An exposed β-strand edge poses a mixed chemical problem: its backbone offers hydrogen bonds, while the side chains around it range from oily to charged. The site considered here, on a CYTH domain-containing protein from Verrucomicrobiales, combines such an edge with a neighbouring helix and a tryptophan-bearing loop.

Target sequence: MPSSLPPLQLRFFCEEPFKGFARIEGIATIEETGVTFEYAMTGSVGTTPKGSVRKHLSFDDIASIELRKHWLSASRFRFRAKSLKAIDSYPTTDPSVFEIEVAQESRTDKPAFAQALRAAFERHLASSSASIMS

Starting minibinder, 77 residues: MIKIKILKREKYKDHIEYILQVDNKLVEIGFYGEDGDIEIYQNIDSKQEILDDEEDEEVLKFLLKQAKKEGWLNFLQ

None of these binders has been made or assayed; all structures and outcomes are computed.

At the start, the binder's fourth strand and its flanking loops pair with the target backbone from I65 to W71. The binder loop after that strand reaches the target helix, and the binder's first helix lies against target K69, H70, W71 and K110. Each variant is compared with the parent, the best design so far.

## Positions 36 and 44

Swapping G to L at position 36 and I to Y at position 44 gives a variant that scores below the parent. Both are loop positions: binder G36 only grazes target L72, whereas I44 nestles among target I65, F77, A114 and L117. The variant has no reliable placement on the target, and the loss cannot be assigned to either enlarged side chain.

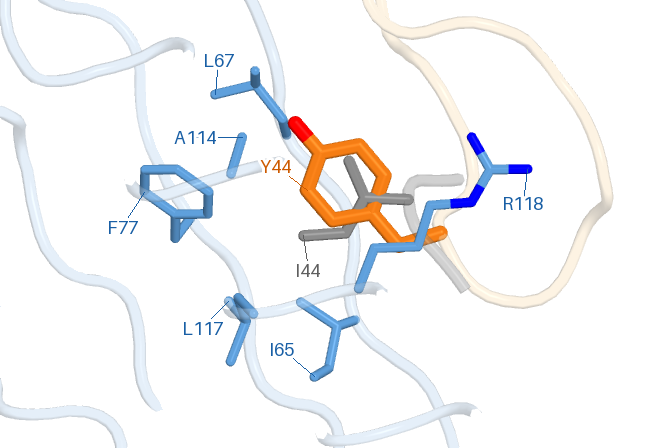
I to Y at position 44, with the old side chain gray, the new one orange and target residues, including I65, F77 and L117, blue. Only one of the repeated predictions is pictured each time, with dashes for its possible hydrogen bonds; the text goes by what most predictions agree on, which may be fewer bonds.

## Positions 42 and 51

The predicted effect of Q to L at position 42 with L to K at position 51 is negative. In the parent, strand residue Q42 pairs with the backbone of target L67 and hydrogen-bonds to target K69, which loop residue L51 brushes. Leucine cannot form side-chain hydrogen bonds, and the new lysine might repel K69, but no dependable complex emerges to support either explanation.

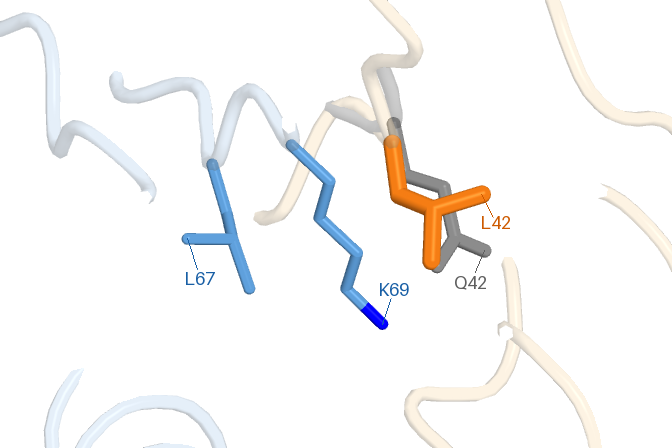
Q to L at position 42, beside target L67 and K69.

## Positions 40 and 47

With I to K at position 40 and K to R at position 47, the design comes out behind in the prediction. Binder I40, on the strand, meets target K69 through both backbone and side chain, while loop residue K47 hardly reaches target R118. Added positive charge beside K69 is a plausible cost, although the swaps are not separated and the binding geometry is uncertain.

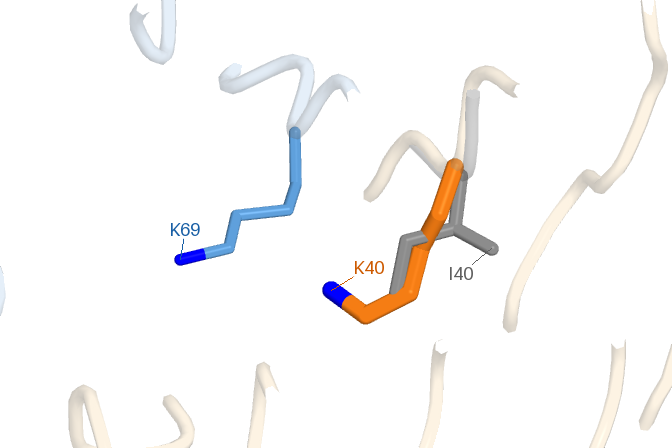
I to K at position 40, next to target K69.

## Glutamate at position 44

A single swap, I to E at position 44, is disfavored by the calculation. The variant cannot be placed with confidence. Keeping the old arrangement would put a carboxylate among the nonpolar target residues that surround the isoleucine, probably at a cost in lost hydration.

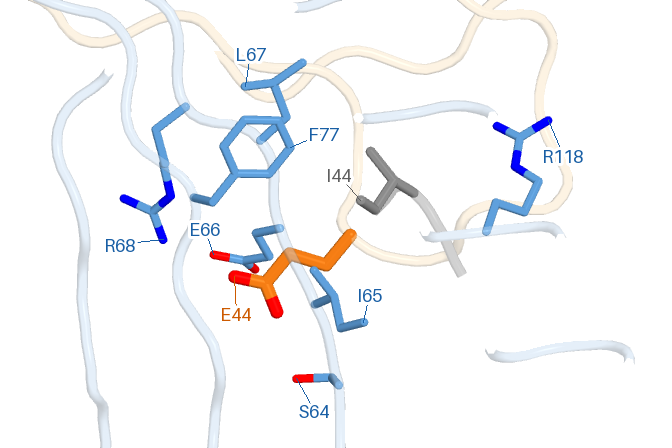
I to E at position 44, laid onto the parent's pose, near target I65, L67, F77 and R118.

## Tyrosine at position 44

On its own, I to Y at position 44 reduces predicted binding. Again no trustworthy complex results, so this swap is harmful even without the change at position 36. The large, hydroxyl-bearing ring may not fit the space between the target's strand and helix.

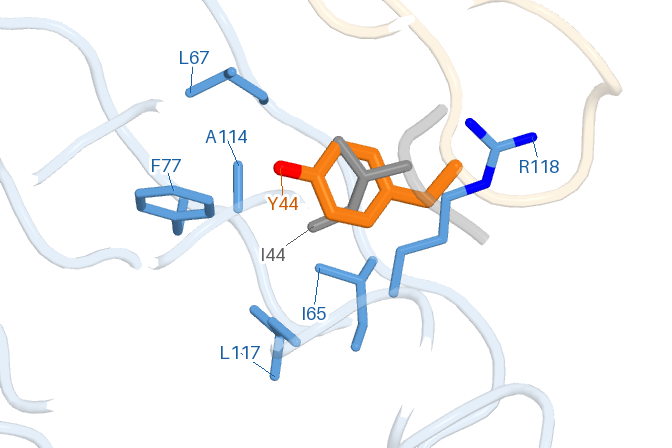
I to Y at position 44, among target I65, F77, A114 and L117.

## Alanine at position 44

The variant with I to A at position 44 scores below the parent, and its position on the target is unresolved. A methyl group is probably too short to reach target F77 and L117. With charged, larger and smaller replacements all disfavored, the pocket appears to select for both size and nonpolar character. The starting design remains the parent.

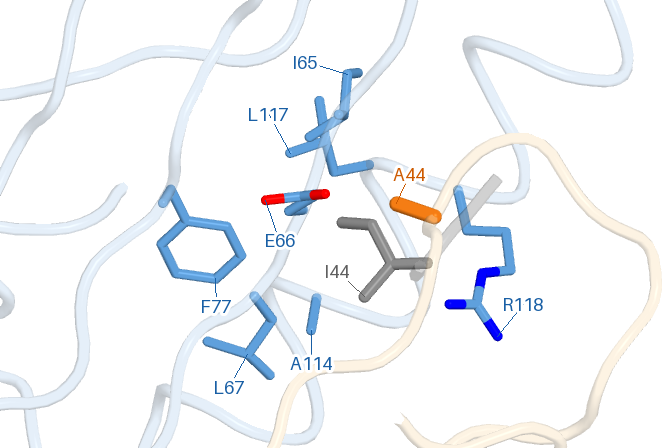
I to A at position 44, facing target I65, F77, A114 and L117.

## Arginine at position 57

Swapping E to R at position 57 improves predicted binding. The glutamate, on the binder's first helix, only skims target W71. Arginine lies against that tryptophan and hydrogen-bonds to its backbone, suggesting that its length and donor groups are useful in this arrangement. This variant becomes the parent.

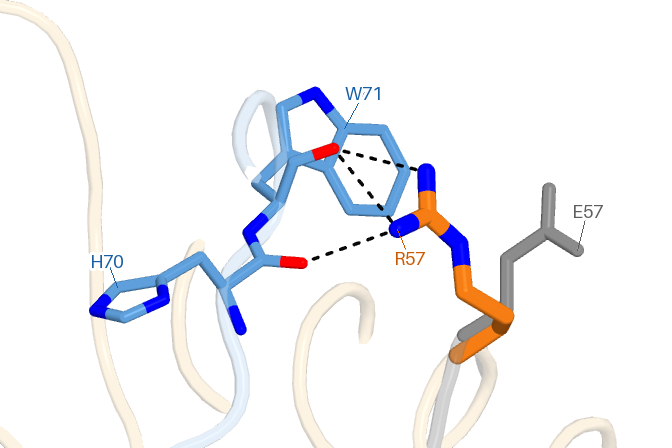
E to R at position 57, beside target H70 and W71.

## Aspartate at position 57

For R to D at position 57, the predicted effect is negative. Aspartate is short and its side chain cannot donate arginine's hydrogen bond to target W71. That may matter in this parent, though the variant yields no reliable structure to inspect. R57 stays.

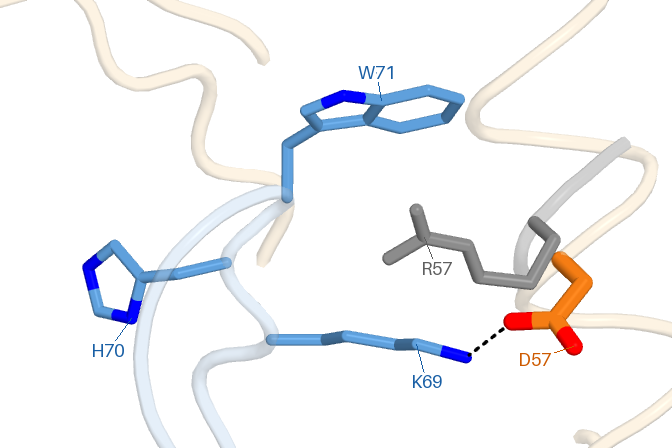
R to D at position 57, near target K69, H70 and W71.

## Position 45

The variant carrying D to L at position 45 comes out ahead in the prediction. The loop aspartate rests against target F121; leucine keeps that contact and extends to target S64 and I65. The backbone of binder I44 also gains a hydrogen bond to target R118. A nonpolar side chain probably suits this largely oily surface better than a carboxylate, and L45 is carried forward.

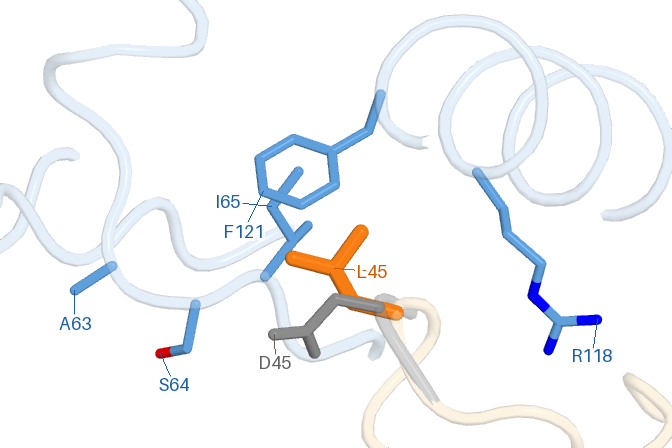
D to L at position 45, with target S64, I65, R118 and F121.

## Positions 37 and 60

Together, D to N at position 37 and L to I at position 60 score above the parent. Binder I60, on the helix, adds target H70 to leucine's contact with W71, while binder Q42 and I50 settle against target K69 and P111, respectively.

There are losses too. Loop residue 37 gives up its hydrogen bonds to target W71, L72 and S73 and now merely brushes H70. Binder I38 no longer pairs with target W71, and binder E39 loses packing against target R68 and a hydrogen bond to H70. The contacts do not clearly explain the net gain, and neither swap can be credited alone. Both are kept.

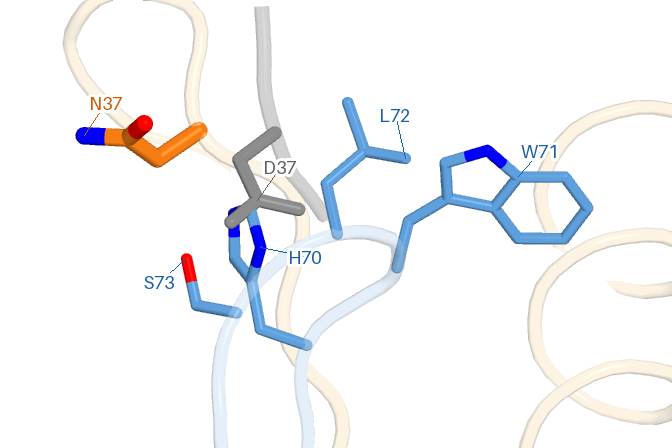
D to N at position 37, by target H70, W71, L72 and S73.

## Position 43

Predicted binding is reduced by N to F at position 43. The strand asparagine has little contact with target I65, whereas phenylalanine covers target S64 and E66, polar partners that may offer an aromatic ring little. Other contacts shift in both directions, with binder D53 losing its salt bridge to target R107. The parent is retained.

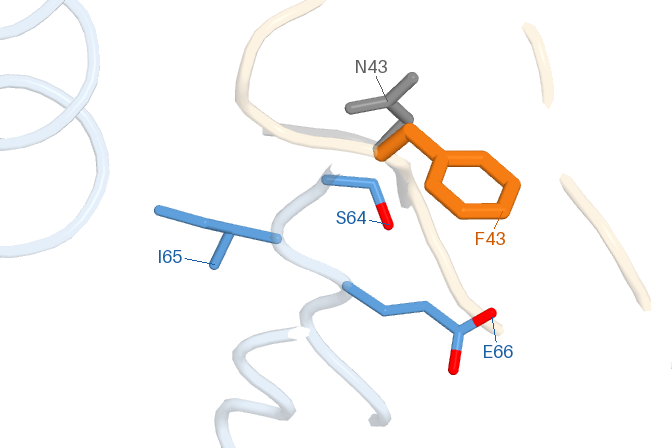
N to F at position 43, alongside target S64, I65 and E66.

## Positions 40 and 57

Combining I to K at position 40 with R to V at position 57 leaves the variant far behind in the prediction. Binder K40 keeps its backbone pairing with target K69 but loses the packing, while Q42's contacts and D56's salt bridge with that lysine disappear. Valine also loses arginine's by now marginal contact with target W71. Repulsion between the lysines would fit this pattern, but the valine may share responsibility.

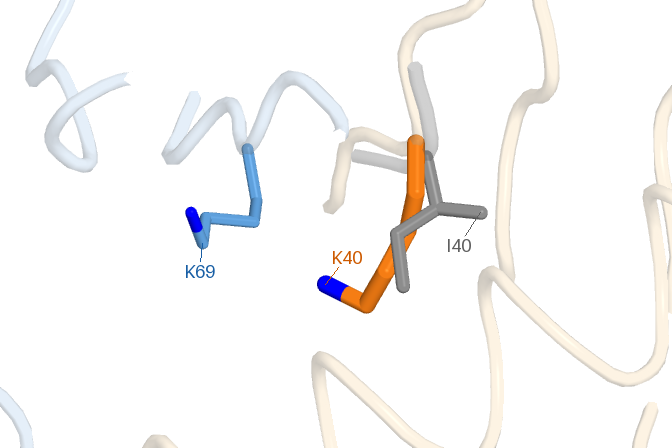
I to K at position 40, opposite target K69.

## Positions 45 and 53

L to E at position 45, paired with D to E at position 53, is strongly disfavored by the calculation. Binder E45 hydrogen-bonds to the backbone of target I65 but loses leucine's packing there and returns a charge to the surface near target F121. On the binder helix, E53 loses aspartate's salt bridges to target R107 and K110 despite having the same charge, which suggests that length matters. Either swap could drive the drop, and neither is kept.

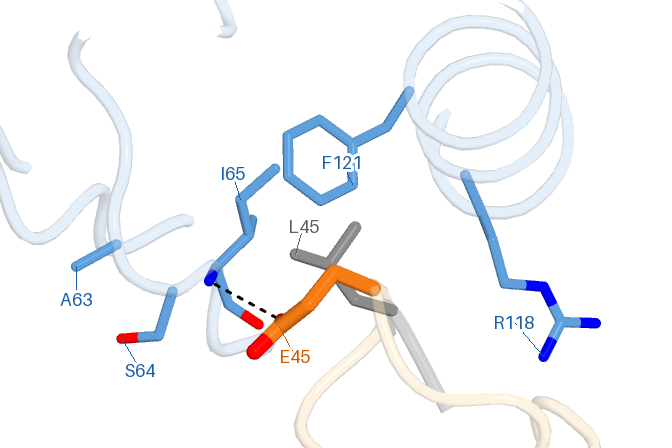
L to E at position 45, with target S64, I65 and F121.

## Position 57 in the current parent

Here, R to D at position 57 scores above the parent. Arginine is only in glancing contact with target W71 at this stage. Aspartate forms a salt bridge with target K69, fits against W71 and L72, and hydrogen-bonds to the L72 backbone. Binder I44 gains contact with target L67 and the L51 backbone bonds to target K110, although binder I40 and Q42 lose contacts with K69.

The same swap is disfavored before the changes at positions 37, 45 and 60, so its value depends on context, perhaps because the helix now sits differently against the target loop. D57 joins the parent.

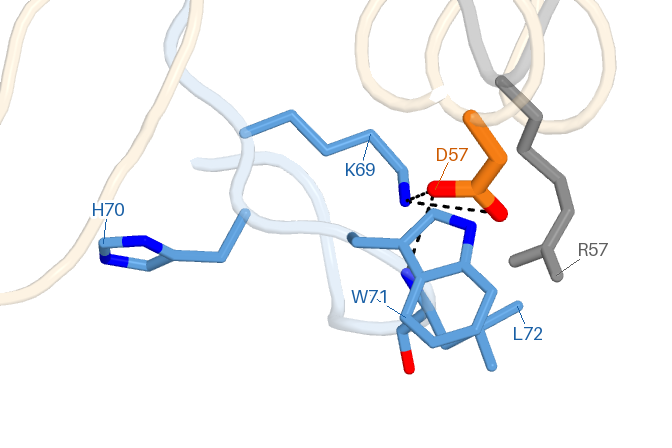
R to D at position 57, among target K69, H70, W71 and L72.

## Position 9

With R to E at position 9, predicted binding is essentially unchanged. Neither residue, on the binder's first strand, makes lasting contact with the target, which probably explains why charge reversal matters so little. The parent keeps R9.

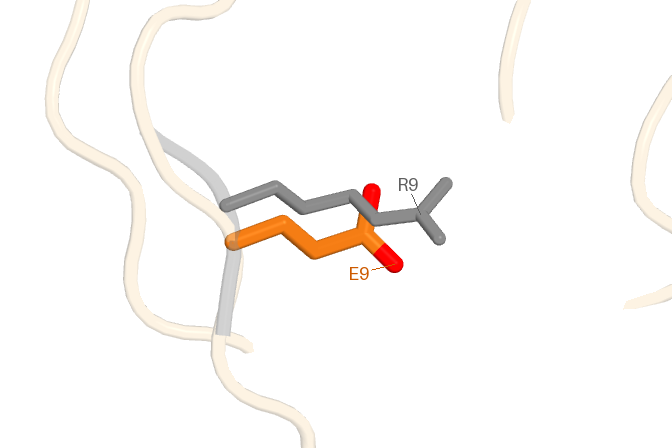
R to E at position 9, with no target residue close enough to draw.

## Positions 38 and 41

The calculation favors I to P at position 38 together with Y to A at position 41. Proline retains the binder loop's backbone hydrogen bond to target H70, and neighbouring N37 gains a hydrogen bond to that histidine. On the strand, alanine still meets target R68 but gives up tyrosine's contact with E66. Proline may steady the loop, though its effect is not separated from alanine's. Both swaps are carried forward.

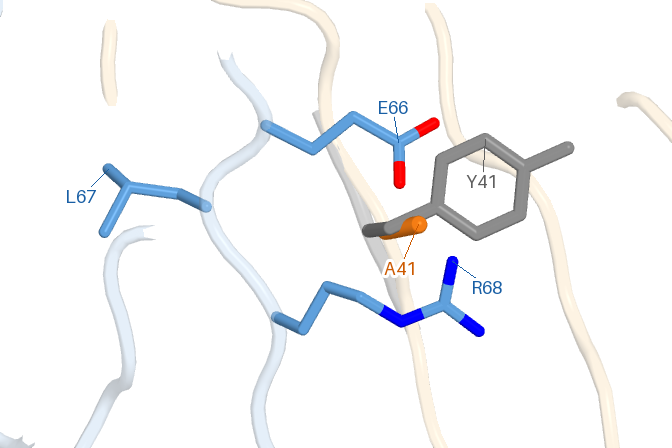
Y to A at position 41, across from target E66, L67 and R68.

## Position 51

Swapping L to E at position 51 has a large negative predicted effect. The binder loop loses its backbone hydrogen bond to target K110, and the glutamate scarcely reaches target K69. Binder P38 and I50 lose their respective contacts with target H70 and P111, while contacts around K69 are reshuffled. Since a side-chain change disrupts backbone bonds, leucine may help hold the loop in shape. L51 stays.

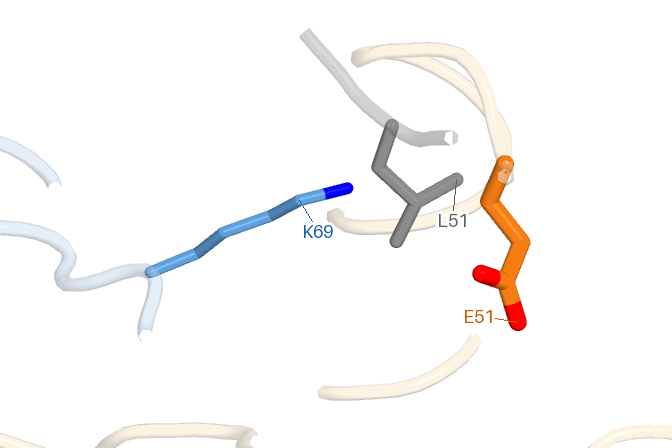
L to E at position 51, near target K69.

## Positions 50 and 61

A variant with I to L at position 50 and K to Q at position 61 scores below the parent. Loop residue 50 keeps target A114 but trades P111 for R118, while helix residue 61 makes fuller contact with target W71. Binder I44 loses target A114, and L51 loses its bond to target K110. Altered branching at position 50 may displace the loop, but neither swap is isolated. Both are dropped.

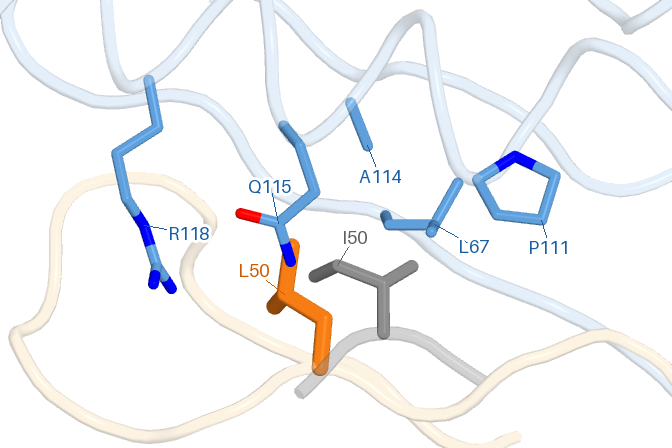
I to L at position 50, against target P111, A114 and R118.

## Position 41

A to M at position 41 comes out about level with the parent in the prediction. Methionine keeps the contact with target R68 and reaches E66, as tyrosine does. Extra bulk over these charged residues seems to bring little, so A41 remains.

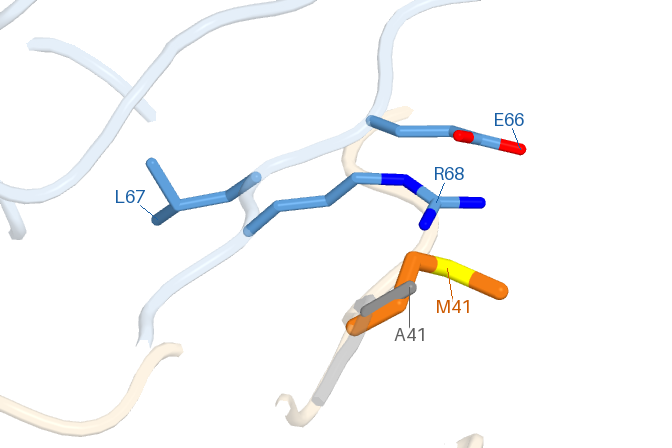
A to M at position 41, beside target E66, L67 and R68.

## The final design and what the target wants

The best design overall scores far above the start in the prediction. It carries D to N at position 37, I to P at 38, Y to A at 41, D to L at 45, E to D at 57 and L to I at 60.

Final sequence: MIKIKILKREKYKDHIEYILQVDNKLVEIGFYGEDGNPEIAQNILSKQEILDDEEDDEVIKFLLKQAKKEGWLNFLQ

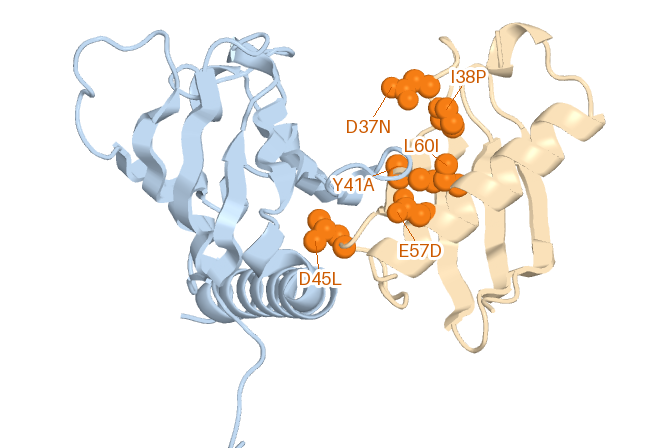
The final complex, with the target pale blue, the binder pale orange and side chains that differ from the start as orange spheres.

The predictions favor a binder whose backbone at positions 40, 42 and 44 pairs with target K69, L67 and I65, anchored by well-fitted aliphatic side chains. The clearest preferences are isoleucine at 44, in the pocket lined by target I65, L67, F77, A114 and L117; leucine at 45, against target F121; and leucine at 51, whose backbone meets target K110. Binder I50 covers target P111 and A114.

Around this core, the favored design answers the target's basic residues with acids: binder E39 for target R68 and R76, D53 for R107 and K110, D56 for K110, and D57 for K69. Aspartate at 57 is favored only in the later background. Binder N37, P38 and I60 engage target H70, though their support comes from paired swaps, and a small residue suffices at position 41.

The calculations argue against glutamate, tyrosine or alanine at 44, an acid at 45 or 51, and phenylalanine at 43. Paired swaps also cast doubt on lysine at 40, leucine at 50 and glutamate at 53.